Side-chain swaps in a nanobody against a thioesterase domain-containing protein

The target, a thioesterase domain-containing protein from Pseudomonadota: MTDQNLAAAFNDMNAPFAKMIGVKMTLVTKERLEAELLVTPDHCTVPATMHGGAMMAFADNMGGCGAFLNMPEGMMTTTVESKTNFLRPVPVGQKAFAVTEPVHIGKSLQVWKTEIRREDGKVAAIVTQTQMILAMRG

The starting nanobody, numbered sequentially along its chain: EVQLVESGGGLVQAGESLRLSCAASGSLSEILFMGWYRQPPGKQREGVAAIVFDDQKRYAESVKGRFAISKANAKNTVYLQMNSLRPEDTAVYYCKVITSEGEYWGQGTQVTVSS

The predicted pose of the binder on its target:
Amino acid sequence: MTDQNLAAAFNDMNAPFAKMIGVKMTLVTKERLEAELLVTPDHCTVPATMHGGAMMAFADNMGGCGAFLNMPEGMMTTTVESKTNFLRPVPVGQKAFAVTEPVHIGKSLQVWKTEIRREDGKVAAIVTQTQMILAMRG
Amino acid sequence: EVQLVESGGGLVQAGESLRLSCAASGSLSEILFMGWYRQPPGKQREGVAAIVFDDQKRYAESVKGRFAISKANAKNTVYLQMNSLRPEDTAVYYCKVITSEGEYWGQGTQVTVSS
């Protein structure tokens, strides 16, 4: 319940891009985030399946949120590297589901893994992101 | 039992500032979220600013750069500094706290910004 309540509160203040593409957080903890995204025609490539770039954008939001929630006080994060393996299509009209967990949380770098799954439970993409931890300007 | 008391609302002119306070009292377990929501006249309640996991600040895009959230942990109090106020910031502002055991809302405080 509390984890679901935090997800709802998180969605109330989504970043503009996450809101635009329709990311809906469903679980928010420091060690695990979950979200869903309804695939609309605007997310799709020509054959009516989720564009690889939309999958990348979805996962980028997830890893960024994980890093945000685990960064030291007075610091900020920025993405240094993101690698995606595209495994299966997600058809238009279906939900894509993301599960995001840390691989490494260090003082200078964090590594986050996101798996995007289809409604049938099969993996559509695997994403690994490296976030650099930087001092906040000013 | 947890109680939230908001204060600091009022009537101000556009361009002025206000500071809202929300003091949490009672049987507090681990605080996971302290934040502010607002309900403008005739509109749905919307998120404004929050502190998540004691130190991670989030803001609605419409208030970034103008509003600042902060807290005083010793008093379980969260503040919202509202600068450069605009008539569209007019709303009832509500405090929300989420603990490991539940979520709690304040009764709200009115902020009115006249041109």

All structures and binding effects described here were computed, not measured.

The first candidate carried Leu32Ile/Phe53Ile/Lys57Arg, and the predicted consequence was a large loss in binding. In the starting design, Leu32 in CDR1 and Phe53 in CDR2 both rested on target Leu6, with the ring also covering target Val28, Thr29, Lys30 and Leu69. Lys57 only grazed the target. The candidate had no reliable pose, perhaps because isoleucine could not span the ring's patch.

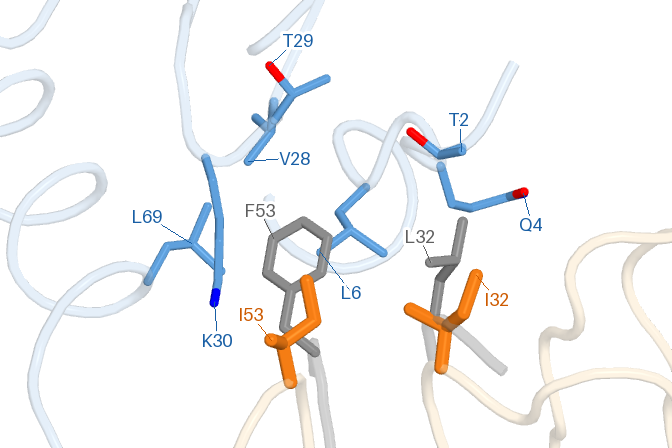
Phe53Ile and Leu32Ile near target Leu6, Lys30 and Leu69, with old side chains gray, new ones orange and target residues blue. Each close-up shows one of several predicted models, with close polar atoms joined by dashes; the text goes by what most predictions agree on, which may be fewer bonds.

Applied to the starting design, Phe33Trp/Lys57Leu/Arg58Met was predicted to favor binding, and it became the running best. Trp33 in CDR1 kept the contacts with target Leu6 and Ala9. Met58 in CDR2 gave up arginine's hydrogen bond to the backbone of target Met13 but still lay against target Phe10, Met13 and Phe68, while Leu57 stayed peripheral. An uncharged chain plausibly suited that greasy surface, though the swaps were not separated.

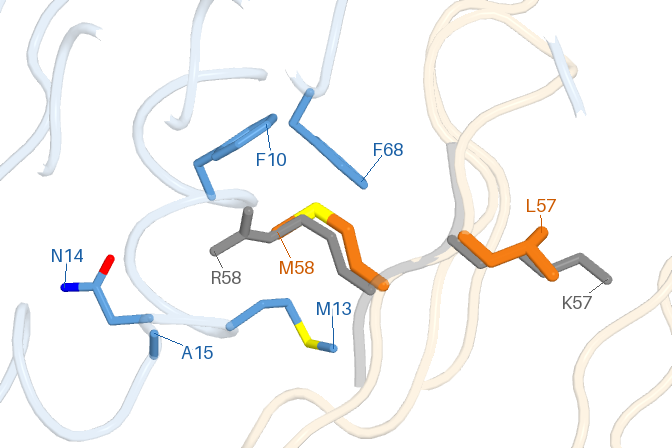
Arg58Met and Lys57Leu beside target Phe10, Met13 and Phe68.

After Leu32Ser/Phe53Tyr/Thr99Ile, expected affinity was on a par with the running best, which stayed in place. The small Ser32 scarcely reached target Leu6, Tyr53 retained most of the old ring's contacts, and Ile99 in CDR3 only brushed the target. The thinner packing around target Leu6 carried no evident net cost.

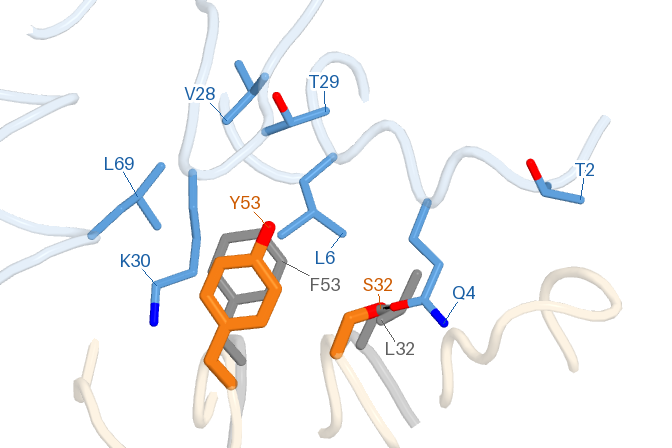
Phe53Tyr and Leu32Ser around target Gln4, Leu6, Lys30 and Leu69.

With Leu32Phe/Ala50Val/Ser100Thr, the binder ended up far worse in predicted binding. Leu32 had touched target Leu6, Ala50 had sat just off target Met13, and the backbone of Ser100 had hydrogen-bonded to target Thr2. Each swap added bulk, so crowding was possible, but no dependable pose emerged to show it.

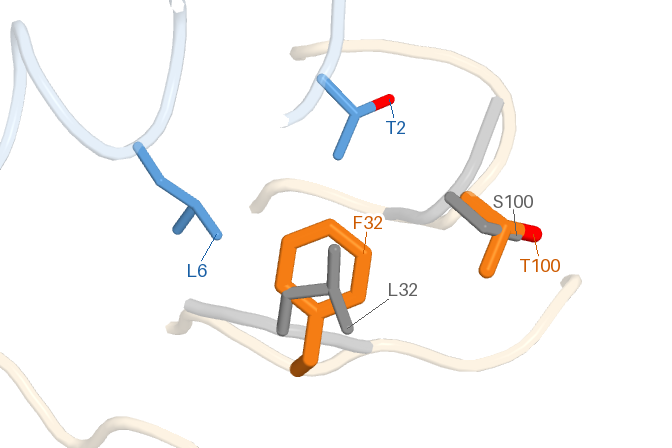
Leu32Phe and Ser100Thr, laid onto the earlier pose, near target Thr2 and Leu6.

For Asp55Thr alone, the computed result was a gain, and this candidate became the running best. Both residues at this CDR2 position lay against target Glu73, so the swap probably relieved repulsion between neighboring negative charges. Framework Gly47 also gained a backbone-to-backbone hydrogen bond with target Asp12, while Ser100 lost its bond to target Thr2.

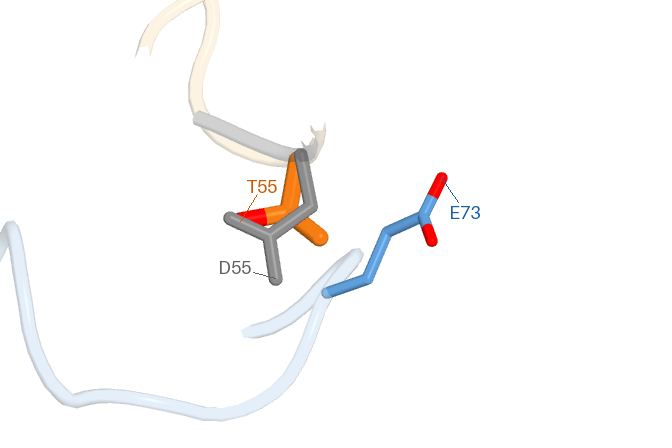
Asp55Thr next to target Glu73.

Made on that new running best, Leu32Tyr/Phe53Gly/Thr55Ile strongly disfavored modelled binding, and no trustworthy pose was found. Glycine removed the ring that had covered target Leu6, Thr29, Lys30 and Leu69. That was a likely cause, although the larger residues facing target Leu6 and Glu73 could have contributed.

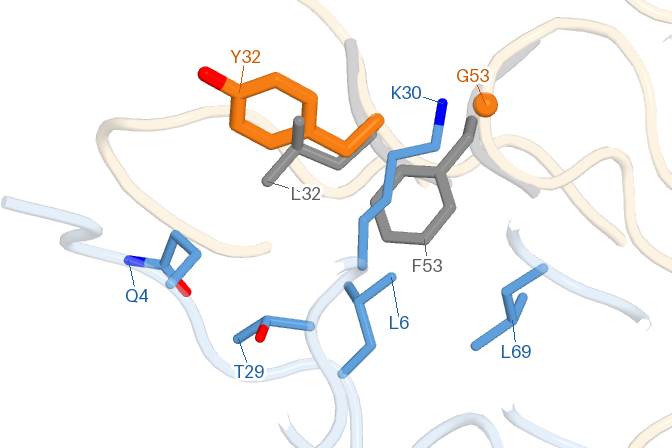
Leu32Tyr and Phe53Gly, overlaid on the earlier pose, with target Leu6, Lys30 and Leu69.

After Gly102Asp, the binder showed about the same predicted affinity, and the running best was unchanged. Glycine and aspartate alike only skimmed target Gln4, suggesting that this CDR3 position was too peripheral for a charge to matter.

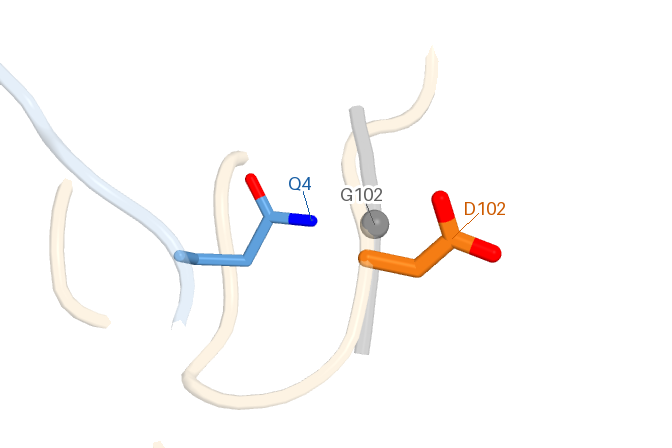
Gly102Asp near target Gln4.

As for Phe53Tyr/Asp54Gly/Tyr59Leu/Gly102Asp, the binder was predicted to bind better, and the whole set was carried forward as the running best. Tyr53 let go of target Thr29 but kept target Leu6, Lys30 and Leu69, adding a hydrogen bond to the backbone of Lys30. Gly54 removed another negative charge near target Glu73, which now formed a salt bridge with framework Lys71. Leu59 and Asp102 made little or no contact. The new polar links may have helped, but no swap could be credited individually.

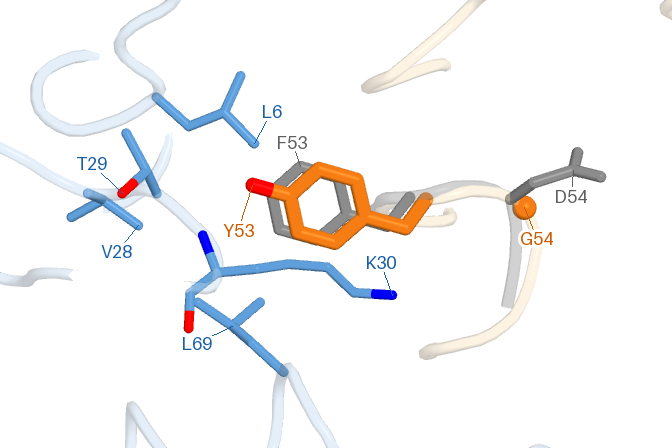
Phe53Tyr and Asp54Gly with target Leu6, Thr29, Lys30 and Leu69.

The next candidate, Leu32Glu/Tyr53Ser/Met58Tyr/Leu59Phe, brought a large predicted loss. It placed a charge where leucine had met target Leu6, removed the ring at 53, and put a rigid ring where flexible methionine had fitted against target Phe10, Met13 and Phe68. Without a credible pose, these possible causes could not be told apart.

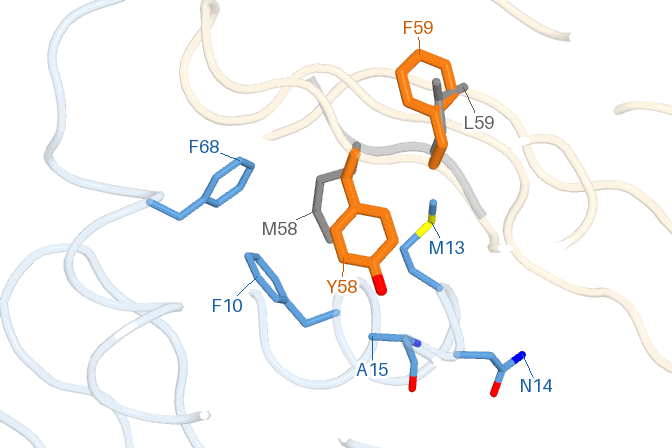
Met58Tyr and Leu59Phe, superposed on the earlier pose, by target Phe10, Met13 and Phe68.

Applied to the running best, Trp33Glu/Tyr53His/Ile98Val disfavored binding in the prediction. Trp33 had by now settled against target Ala9, Phe10 and Met13, a nonpolar helical surface that glutamate hardly reached. His53 lost target Leu6 and the backbone hydrogen bond, and the shorter Val98 in CDR3 also lost target Leu6. Framework Tyr37 parted from target Asp12. Reduced hydrophobic cover was a likely explanation.

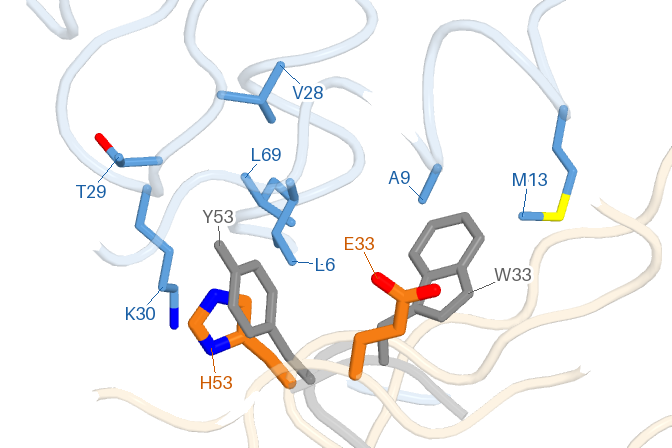
Tyr53His and Trp33Glu among target Leu6, Ala9, Met13, Lys30 and Leu69.

After Tyr53Phe/Leu59Tyr/Thr99Asp/Ser100Glu, computed affinity fell below that of the running best. Phe53 regained target Thr29 but, lacking a hydroxyl, lost the bond to the backbone of target Lys30. The other swapped residues stayed marginal. Tyr37's hydrogen bond and Lys71's salt bridge also disappeared, and a new backbone bond from Glu101 to target Gln4 apparently did not compensate.

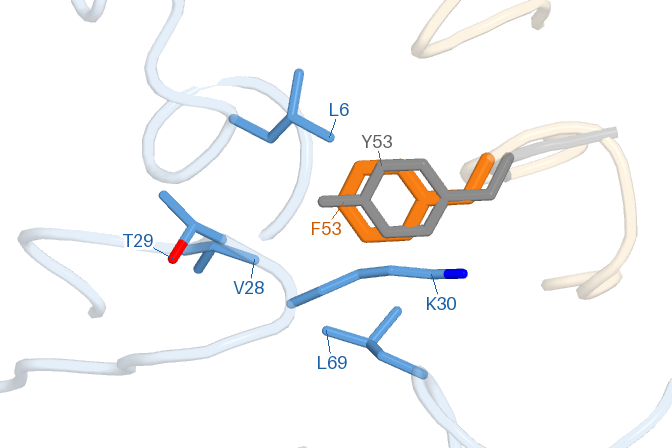
Tyr53Phe against target Leu6, Thr29, Lys30 and Leu69.

With Leu32Ile/Tyr53Phe/Thr55Leu/Ile98Ala, the binder was expected to bind far worse. The original residues at 32, 53 and 98 had all converged on target Leu6, while Thr55 met target Glu73. Disturbing that cluster from several sides may have undone it, but the pose was too uncertain to say.

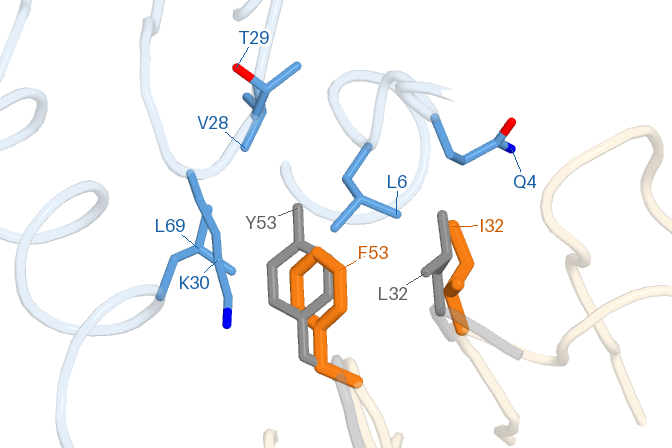
Tyr53Phe and Leu32Ile around target Gln4, Leu6, Lys30 and Leu69.

For Leu32Ile/Tyr53Arg/Glu101Arg, the modelled consequence was a large loss. Ile32 preserved the contacts with target Gln4 and Leu6, and Arg101 in CDR3 had no lasting contact. Arg53 formed a salt bridge with target Asp3 but abandoned target Leu6, Leu69 and the backbone bond to Lys30. An exposed charge pair seemed a poor trade for aromatic packing.

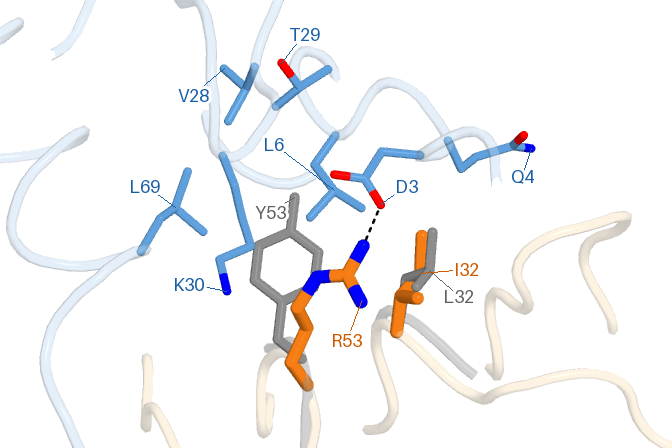
Tyr53Arg and Leu32Ile near target Asp3, Leu6, Lys30 and Leu69.

On the running best, Trp33Val/Thr55His/Ile98Asn was predicted to disfavor binding strongly. Val33 no longer covered target Ala9, Phe10 and Met13, and polar Asn98 left target Leu6, while His55 still touched target Glu73. The hydrogen bonds of Gly47 and Tyr53 and the Lys71 salt bridge vanished too, suggesting a wider loosening.

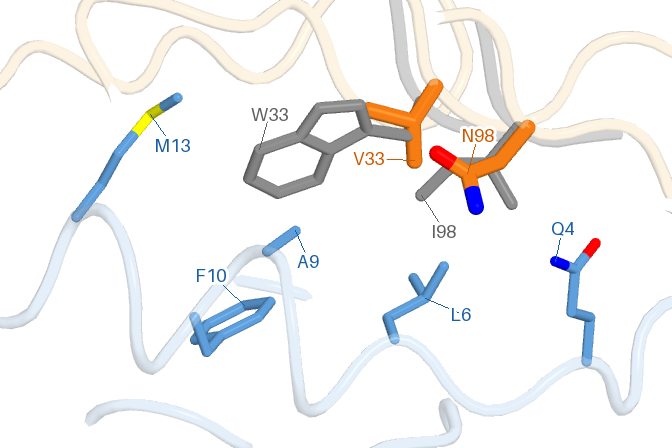
Trp33Val and Ile98Asn with target Leu6, Ala9, Phe10 and Met13.

After Trp33Phe alone, the binder showed a loss in predicted affinity. The smaller ring held target Ala9 and Met13 but fell short of Phe10, and the Gly47 and Tyr53 hydrogen bonds were lost. This isolated tryptophan's advantage, which probably lay in its broader face.

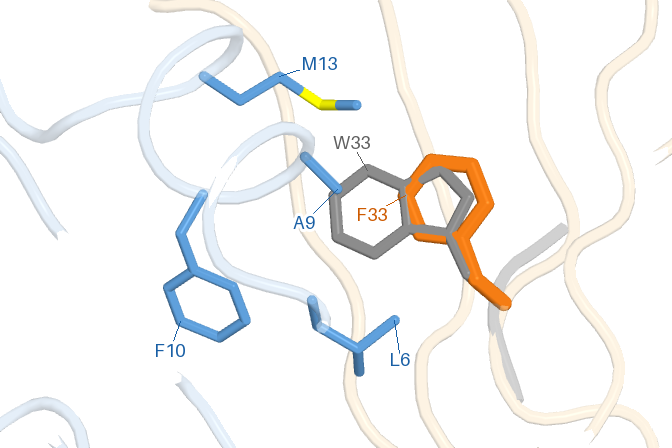
Trp33Phe facing target Ala9, Phe10 and Met13.

As for Leu32His/Gln56Leu/Leu57Trp, modelled binding ended up worse. Trp57 gained target Phe10, Ala15 and Phe68 and hydrogen-bonded to the backbone of target Met13, but the pose shifted. Leu56 could not reproduce glutamine's bond to the backbone of target Met71, His32 left target Leu6 for Asp3, and the hydrogen bonds to target Asp12 broke. The new contacts appeared to come at the expense of established ones.

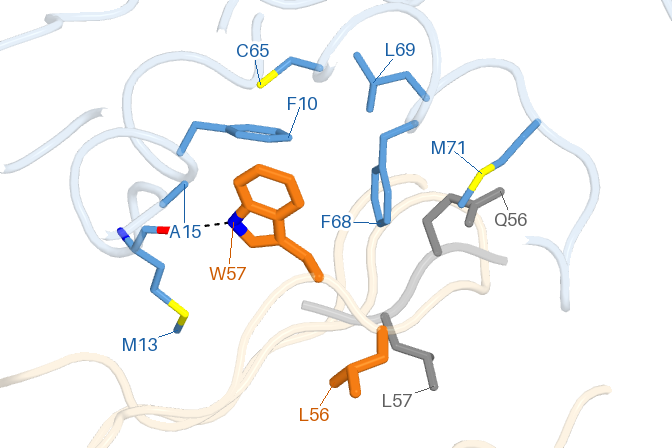
Leu57Trp and Gln56Leu beside target Phe10, Met13, Ala15, Phe68 and Met71.

For Trp33Val alone, the prediction was a large loss. Valine touched target Leu6 instead of Ala9, Phe10 and Met13, and although Ala50 picked up target Met13, the Gly47 and Tyr53 hydrogen bonds and the Lys71 salt bridge were gone. Hydrophobicity without enough size seemed insufficient here.

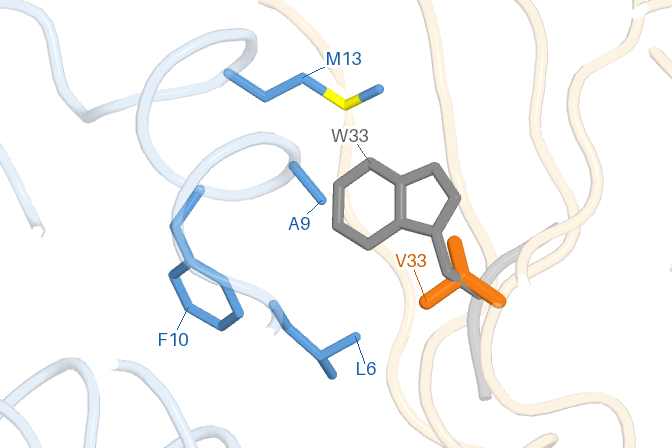
Trp33Val near target Leu6, Ala9, Phe10 and Met13.

The overall best carried Phe33Trp/Phe53Tyr/Asp54Gly/Asp55Thr/Lys57Leu/Arg58Met/Tyr59Leu/Gly102Asp. It had a confidently modelled interface and was predicted to bind far better than the starting design.

Its sequence: EVQLVESGGGLVQAGESLRLSCAASGSLSEILWMGWYRQPPGKQREGVAAIVYGTQLMLAESVKGRFAISKANAKNTVYLQMNSLRPEDTAVYYCKVITSEDEYWGQGTQVTVSS

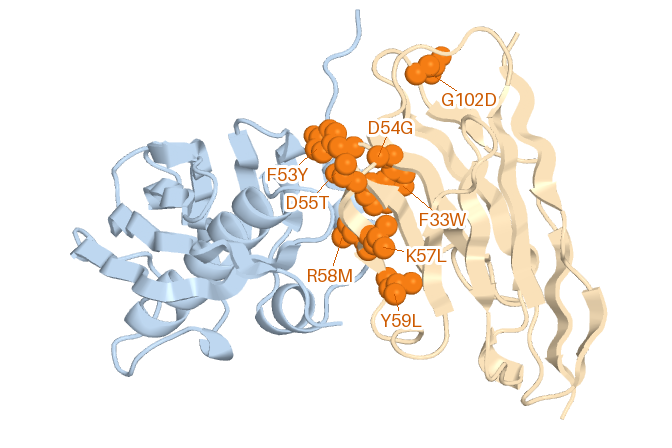
The whole final complex, with the target pale blue, the binder pale orange and side chains that differ from the start as orange spheres.

The predictions favored broad nonpolar cover of target Ala9, Phe10, Met13 and Phe68, supplied by Trp33 and Met58. The evidence was clearest at binder position 33, where tryptophan beat phenylalanine and far outdid valine. They also favored an aromatic ring at 53 across target Leu6, Lys30 and Leu69, with tyrosine able to add a backbone hydrogen bond. Leu32 and Ile98 completed the packing on target Leu6, though neither was swapped alone.

Around this core, the favored design kept Tyr37 and Gly47 bonded to target Asp12, Gln56 bonded to the backbone of target Met71, and neutral Thr55 and positive Lys71 beside target Glu73. The predictions argued against an acidic residue at binder position 55, small or charged residues at 33 and 53, and new contacts bought by displacing the existing fit.